Researcher: The binder, an antibody Fv, covers a surface made mostly of loops on a Planctomycete-type cytochrome C domain-containing protein from Roseimicrobium sp. ORNL1. Numbering runs sequentially along each chain.

Target: MAPLNSYADVQALLDTFVANNNVPINLAPHRAFWKTMTYQEFITGNIPRVEDPDTGNPLKVLVVNDSKNSNLIMSLSGTPGTIFDPNTGSIGQMPPSGPFMDPADIARIADWIDRGCPNN

Starting binder: VH: EVQLLESGGGLVQPGGSLRLSCAASGFTVGSYKMSWVRQAPGKGLEWVSAITGNGRSIYYADSVKGRFTISRDNSKNTLYLQMNSLRAEDTAVYYCVKHKKIGFGGSGGDKESWGRGTTVTVSS VL: QSVLTQPPSVSEAPGQRVTIACSGSSSNIGDKFVSWYQQLPGKAPTLLIYYTSFRPSGVSDRFSGSKSGTSASLAISGLQSEDEADYYCAARDSSLDGWVFGGGTKVTVL

Folding the sequences together gives this model.
């Protein structure tokens, strides 16, 4: 799998996933936020229109160089013990109705984050 | 079918104790954030306590901290509220609440549910 | 005394629109999303609006929510007799590290 090298590559991967799986993204409170956020907003900002339901705190989209603690990765993976855990989390794994993103594609986004979110 | 059945209410003197139970069916208690919310006679709603599905985060209203303890027993699918050092102002109907998972945008398969409540009266 | 302030009552004729204000602060509504609850007489509350403007499945589109600054609003259009109930706003509060409710608004259909 080719590495992702730009925000546009990440946007395209997310768009393709939504399209191919008929994800009803317009019904999610955050909508397709990667389509409307700038690069700087995406790598430094919060997921729009949502908050951690347990604490009320905003949820950053990602943490540059730290994919394991990035909400984007944890939500797509349904990371155990987090608010995104499909069994115990207050949000659950995204998308809620499935199908879930291929782990190989999640790993490509995680690699992009861990390489400092390049935007060539 | 989701059902929440509260019990354990009653008449108690100030300084006394009660343990409320909320027997759940139609879902697994450990999968959802659960809360206790109370309503004094003729008054509005007041949040009391919450526990997350994994049990790692527990929250209390300032008015009950140190006196009330929320807990659950996943093997019995039951939520509890231990109430100690009861005061007259704790008199209320106590509701058990199953919260929805928030990531579902308008999904009909995951709804917030409230029990019918159990009445606690703290009086001399 | 409730942290969130609501008018005690509002009333309007059938078919009309009514709005319910919910006033808070920067530690709650100003920074957090708002939920709305309907409590029919003698019944337990039910969730009407979450994340300020979203309806759970089964809630009529006659109900809508919004916020601006530290105030939130619930609107009921096409008012019907079955809308007679108490309505409560709710939000997370960062100062209290908990959830707070408004004092409730009784809606009367004239």
């Amino acid at each position: 799998m080719a590495p992702l090298n730009s925000y546009a590559d990440v946007q395209a991967l997310l768009d393709t996933f939504v399209a191919n799986n008929n994800v009803p993204i317009n019904l999610a409170p955050h909508r397709a936020f990667w389509k409307t956020m700038t690069y700087q907003e995406f790598i430094t900002g919060n997921i729009p229109r949502v908050e951690d339901p347990d604490t009320g705190n905003p949820l950053k989209v990602l943490v540059v160089n730290d994919s394991k603690n990035s909400n984007l990765i944890m939500s797509l993976s349904g990371t155990p013990g987090t608010i995104f855990d499909p069994n115990t989390g207050s949000i659950g794994q995204m998308p809620p109705s499935g199908p879930f993103m291929d782990p190989a594609d999640i790993a490509r986004i995680a690699d992009w984050i861990d390489r400092g979110c390049p935007n060539n | 079918e989701v059902q929440l059945l509260e019990s354990g209410g009653g008449l108690v003197q100030p300084g006394g104790s009660l343990r409320l139970s909320c027997a759940a069916s139609g879902f697994t208690v450990g999968s959802y954030k659960m809360s206790w919310v109370r309503q004094a006679p003729g008054k509005g709603l007041e949040w009391v306590s919450a526990i997350t599905g994994n049990g790692r985060s527990i929250y209390y209203a300032d008015s009950v901290k140190g006196r009330f303890t929320i807990s659950r027993d996943n093997s019995k699918n039951t939520l509890y509220l231990q109430m100690n050092s009861l005061r007259a102002e704790d008199t209320a109907v106590y509701y058990c609440v199953k919260h929805k998972k928030i990531g579902f945008g308008g999904s009909g398969g995951d709804k917030e549910s409230w029990g019918r409540g159990t009445t606690v009266t703290v009086s001399s | 005394q409730s942290v969130l302030t609501q008018p005690p009552s509002v009333s309007e004729a059938p078919g009309q629109r009514v709005t319910i204000a919910c006033s808070g602060s920067s530690s709650n509504i100003g920074d957090k999303f708002v939920s709305w609850y309907q409590q029919l007489p003698g019944k337990a509350p039910t969730l009407l609006i979450y994340y300020t403007s979203f309806r759970p499945s089964g809630v009529s589109d006659r109900f809508s929510g919004s916020k601006s600054g530290t105030s939130a609003s619930l609107a009921i259009s096409g008012l019907q007799s079955e809308d007679e109930a108490d309505y409560y706003c709710a939000a997370r509060d960062s100062s209290l590290d908990g959830w707070v409710f408004g004092g409730g608004t009784k809606v009367t259909v004239l």

What holds them together?

Modeller: Every structure and binding outcome here is computed, not measured. Both chains grip the target's R49–G56 loop, largely through its backbone. The heavy chain also meets target N87–S90 and P96, and the light chain meets target P29.

Researcher: How does a mutant with heavy G30H, heavy K101W and light K32S fare?

Modeller: It is predicted to bind far worse, with no reliable pose. In the parent, heavy K101 in CDR-H3 hydrogen-bonds to the backbone of target G89, and light K32 in CDR-L1 to that of G56. Losing those lysines may matter, but the replacements cannot be judged separately.

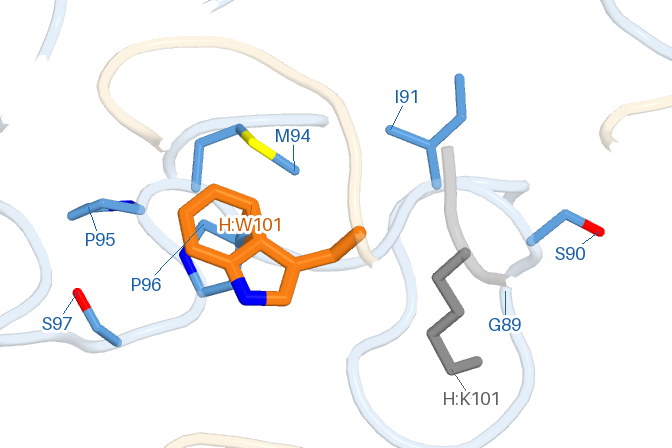
Heavy K101W near target G89, S90 and I91, with the old side chain gray, the new one orange and target residues blue. Here and below, any dashes link polar atoms that lie close in one sampled model; the discussion ignores those that don't recur across predictions.

Researcher: And heavy G30P alone?

Modeller: Predicted affinity falls, and the placement is uncertain. This CDR-H1 glycine only grazes target N87 and T88, so proline may hurt by restricting the loop's backbone.

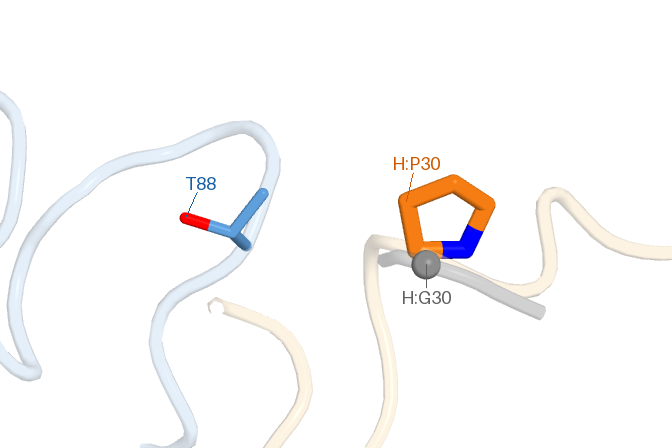
Heavy G30P beside target T88.

Researcher: What about heavy S57N, in CDR-H2?

Modeller: It is predicted to bind better and becomes the parent. Neither residue holds a lasting target contact. Heavy K101 gains a hydrogen bond to the backbone of target P86, so the benefit may be indirect.

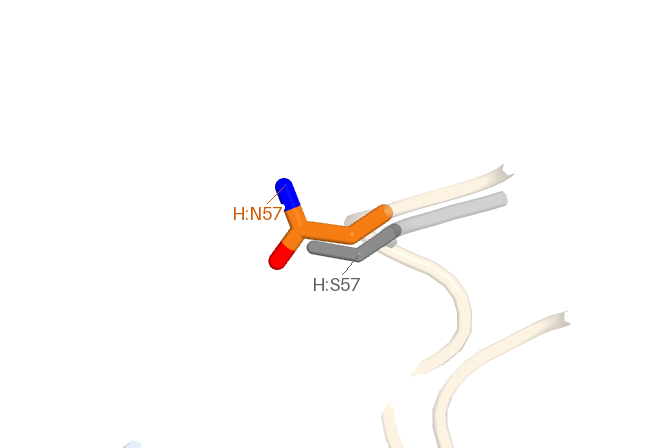
Heavy S57N, with no target residue close enough to draw.

Researcher: Suppose we combine heavy K101S, light K32H and light Y51N.

Modeller: Predicted affinity falls sharply, and no dependable pose emerges. Both lysines go again, along with a CDR-L2 tyrosine that lies against target P29 and V50 and hydrogen-bonds to the E51 backbone. The shorter replacements may not reach those partners.

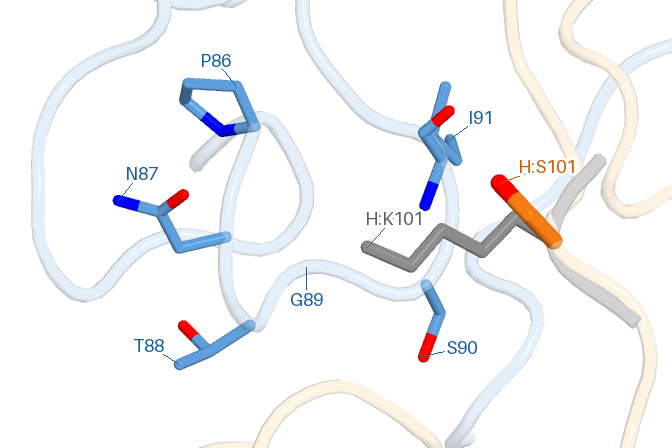
Heavy K101S, laid onto the parent's pose, near target P86 through I91.

Researcher: What do heavy S31H, heavy G103F and light F33L do?

Modeller: Together they raise predicted affinity, and all are carried forward. Heavy H31 rests against target N87, where serine bonded to the backbone. Heavy F103 in CDR-H3 covers target P96, which glycine scarcely reached, and aromatic rings suit proline. Light L33 in CDR-L1 keeps target V50 and E51 but gives up R49, which light F54 now contacts. The backbone bonds from heavy N54 to target G81 and heavy K101 to target P86 disappear. No single replacement can be credited.

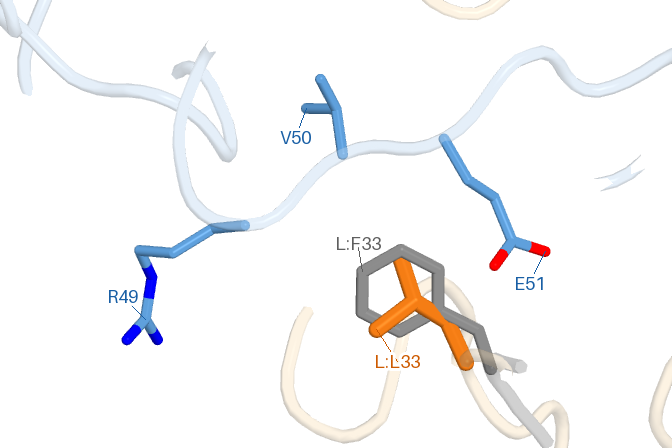
Light F33L beside target R49, V50 and E51.

Researcher: How about heavy H31L with heavy N57K?

Modeller: Predicted affinity is essentially unchanged, so the parent stays. Leucine lies against target N87 as histidine did, and lysine merely brushes target T55. Both positions seem fairly tolerant.

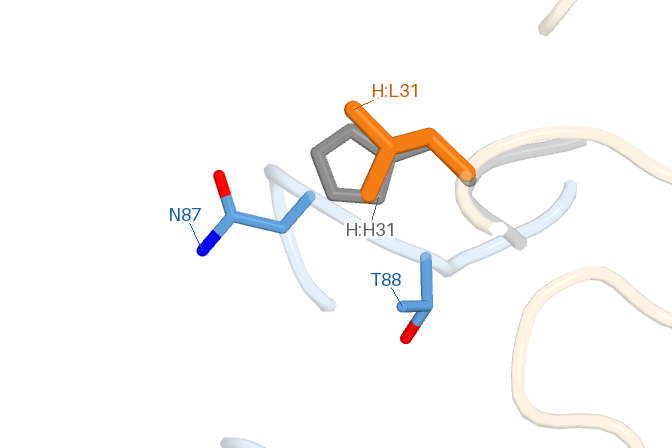
Heavy H31L beside target N87 and T88.

Researcher: And heavy R56Q, light L33Y and light Y50V?

Modeller: That mutant is predicted to bind worse. Light Y33 adds packing and a backbone hydrogen bond at target R49, while light F54 loses that arginine. Heavy R56 in CDR-H2 and light Y50 in the framework had only faint contacts, with target G81 and P29 respectively, and their replacements hold none. The contacts leave the cause unclear.

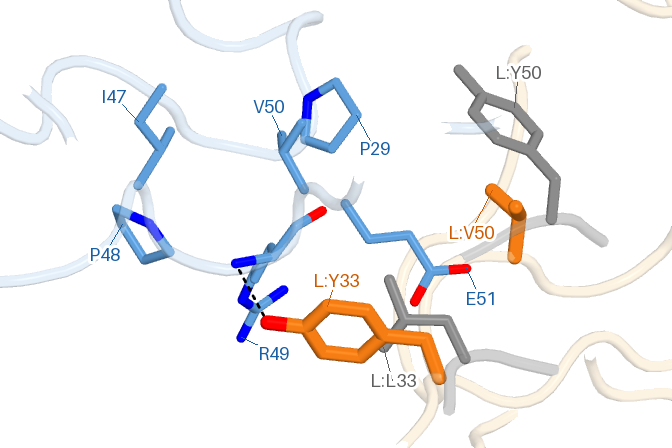
Light L33Y and Y50V near target P29, R49, V50 and E51.

Researcher: What happens with heavy N57T and light F54E?

Modeller: Predicted affinity rises, giving a new parent. Light E54 in CDR-L2 keeps the phenylalanine's contact with target P29 and forms salt bridges with target R31 and R49. Heavy T57 makes no stable contact here. An acid between arginines is a plausible explanation, though it is never tried alone.

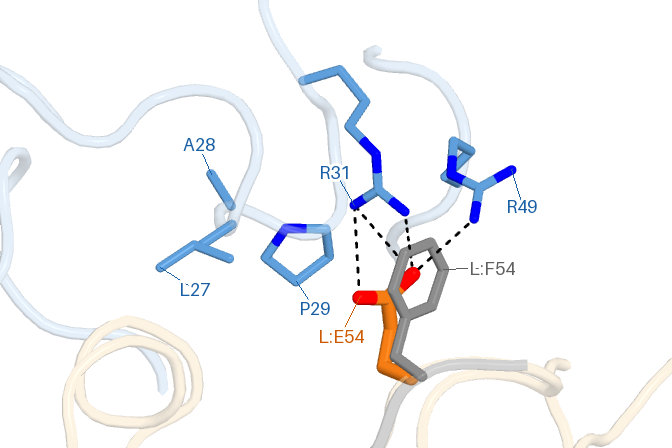
Light F54E near target P29, R31 and R49.

Researcher: Take heavy T52V, N54H and K101R together.

Modeller: The mutant is predicted to bind much worse. In CDR-H2, valine still sits against target D54 but offers the acid no polar group, and histidine contacts target I83 where asparagine met T88. Arginine keeps the lysine's backbone bonds to target N87 and G89 and adds P86. Extra hydrogen bonds thus guarantee nothing, and the contacts do not single out a culprit.

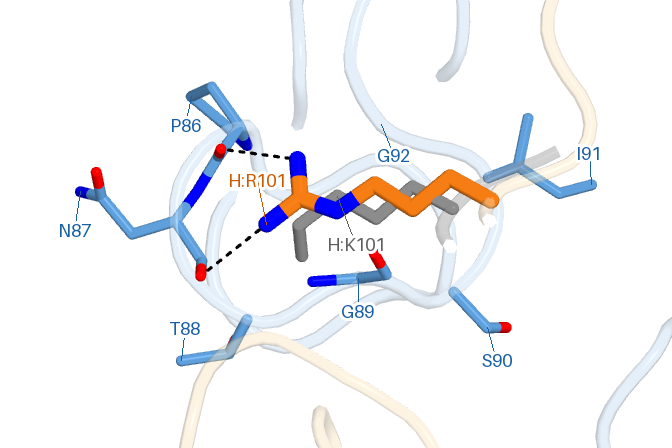
Heavy K101R beside target P86, N87, G89 and S90.

Researcher: What about heavy K101P by itself?

Modeller: Predicted affinity falls steeply, leaving no trustworthy pose. Proline cannot donate the hydrogen bonds that lysine makes to the backbone of target N87 and G89, and it may also distort CDR-H3.

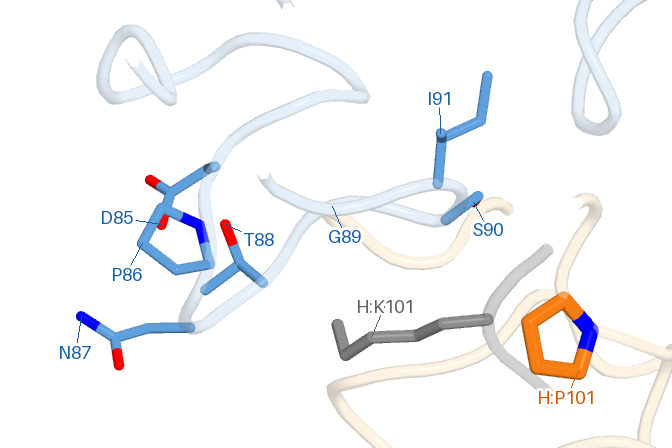
Heavy K101P near target N87, G89 and S90.

Researcher: And heavy T52N alone?

Modeller: This one is predicted to bind better and takes over as the parent. Asparagine keeps threonine's packing against target D54 and adds a hydrogen bond to it. That apparently outweighs heavy Y59 losing its bond to the D54 backbone and heavy N54 leaving target T88.

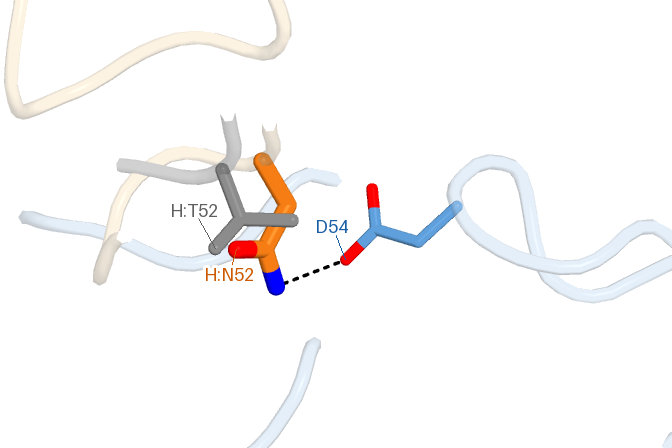
Heavy T52N beside target D54.

Researcher: How do heavy K33D and light L33I fare?

Modeller: They are predicted to bind far worse, without a credible pose. Heavy K33 in CDR-H1 hydrogen-bonds to the backbone of target P53, whereas aspartate would bring negative charge toward an acidic loop. Isoleucine's branching might also fit poorly against target V50 and E51. Either could be responsible.

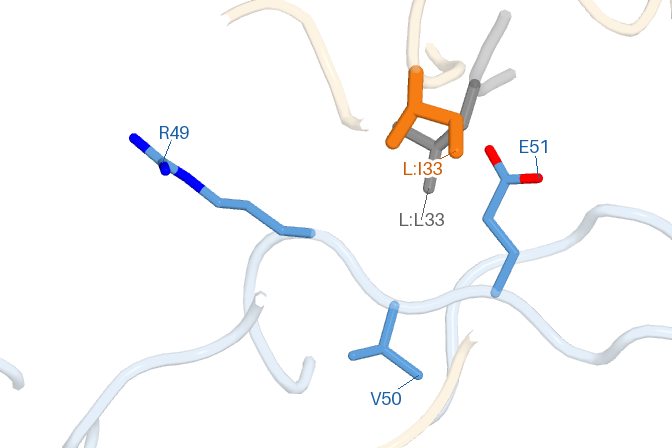
Light L33I near target R49, V50 and E51.

Researcher: What of heavy H31S, heavy G106D and light L33Q?

Modeller: There is a large fall in predicted affinity. Serine regains its bond to the target N87 backbone, but heavy K101 loses its own. Heavy G106 in CDR-H3 skimmed target P24, A28 and P96, and aspartate finds no lasting partner there. Light Q33 keeps target E51 but loses V50. Polar groups may suit these nonpolar spots poorly.

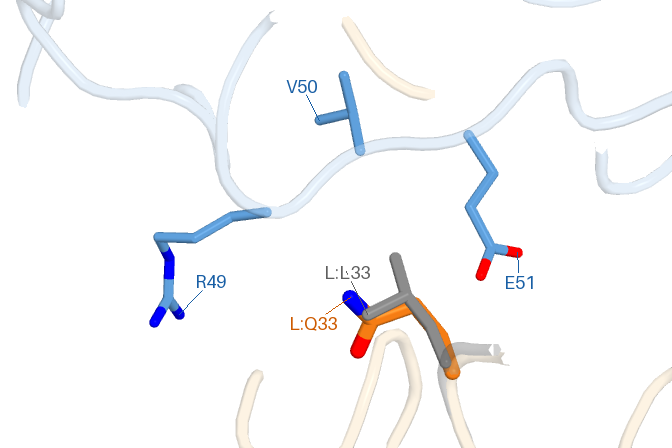
Light L33Q beside target R49, V50 and E51.

Researcher: Then heavy N52K?

Modeller: It is predicted to bind much worse. Lysine replaces the hydrogen bond to target D54 with a salt bridge, which looks attractive, so the contacts do not explain the result. Perhaps the site favors a compact side chain, as threonine and asparagine both are.

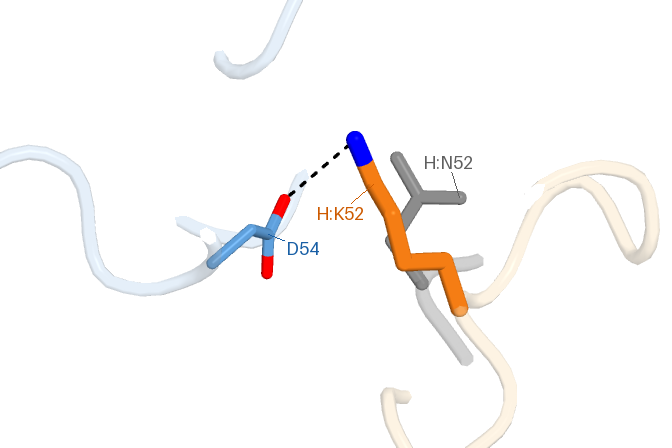
Heavy N52K beside target D54.

Researcher: And heavy T57R with light R92G?

Modeller: Predicted affinity falls, and the parent stands. Heavy R57 trades threonine's packing on target D54, present in this parent, for contact with T55 and a salt bridge to target D52. Glycine in CDR-L3 abandons light R92's backbone bond to target T55 and its packing against T55 and G56. That loss may outweigh the new bridge.

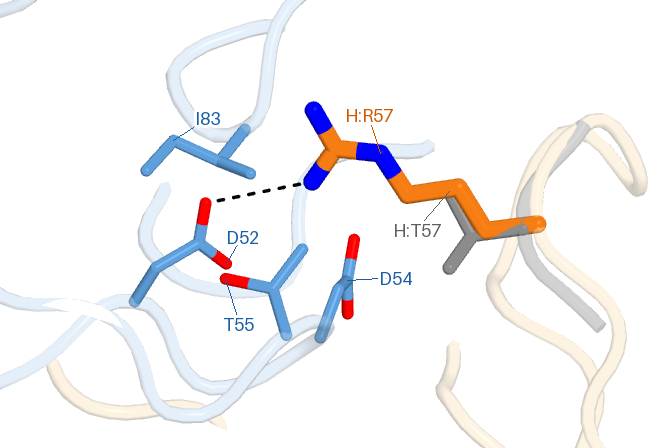
Heavy T57R near target D52, D54 and T55.

Researcher: Which design is best overall?

Modeller: The parent carrying heavy S31H, T52N, S57T and G103F with light F33L and F54E. It is predicted to bind far better than the start, with a confidently modelled interface.

Final binder: VH: EVQLLESGGGLVQPGGSLRLSCAASGFTVGHYKMSWVRQAPGKGLEWVSAINGNGRTIYYADSVKGRFTISRDNSKNTLYLQMNSLRAEDTAVYYCVKHKKIFFGGSGGDKESWGRGTTVTVSS VL: QSVLTQPPSVSEAPGQRVTIACSGSSSNIGDKLVSWYQQLPGKAPTLLIYYTSERPSGVSDRFSGSKSGTSASLAISGLQSEDEADYYCAARDSSLDGWVFGGGTKVTVL

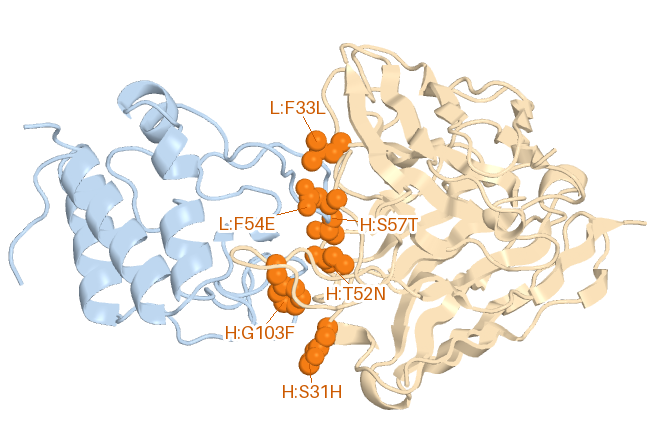
The final complex, with the target pale blue, the binder pale orange and side chains that differ from the start as orange spheres.

Researcher: So what does this target want?

Modeller: The predictions favor hydrogen-bond donors for its exposed loop backbone: heavy K101 at target N87 and G89, heavy K33 at P53, light K32 at G56 and light R92 at T55. Target D54 prefers a compact polar partner, heavy N52, with light W99 alongside.

Nonpolar patches take hydrophobic or aromatic side chains. Heavy I102 meets target P53, heavy F103 covers P96, heavy F104 lies against H30, I47, V50, F84 and I91, and light L33 and Y51 meet V50. An acid at light 54 appears to suit target R31 and R49. Support for several of these choices comes only from combined replacements or modelled contacts.

The predictions disfavor proline at heavy 30 or 101 and lysine at heavy 52, and every mutant replacing heavy K101 does far worse. A new salt bridge or hydrogen bond is not enough reason to keep a replacement.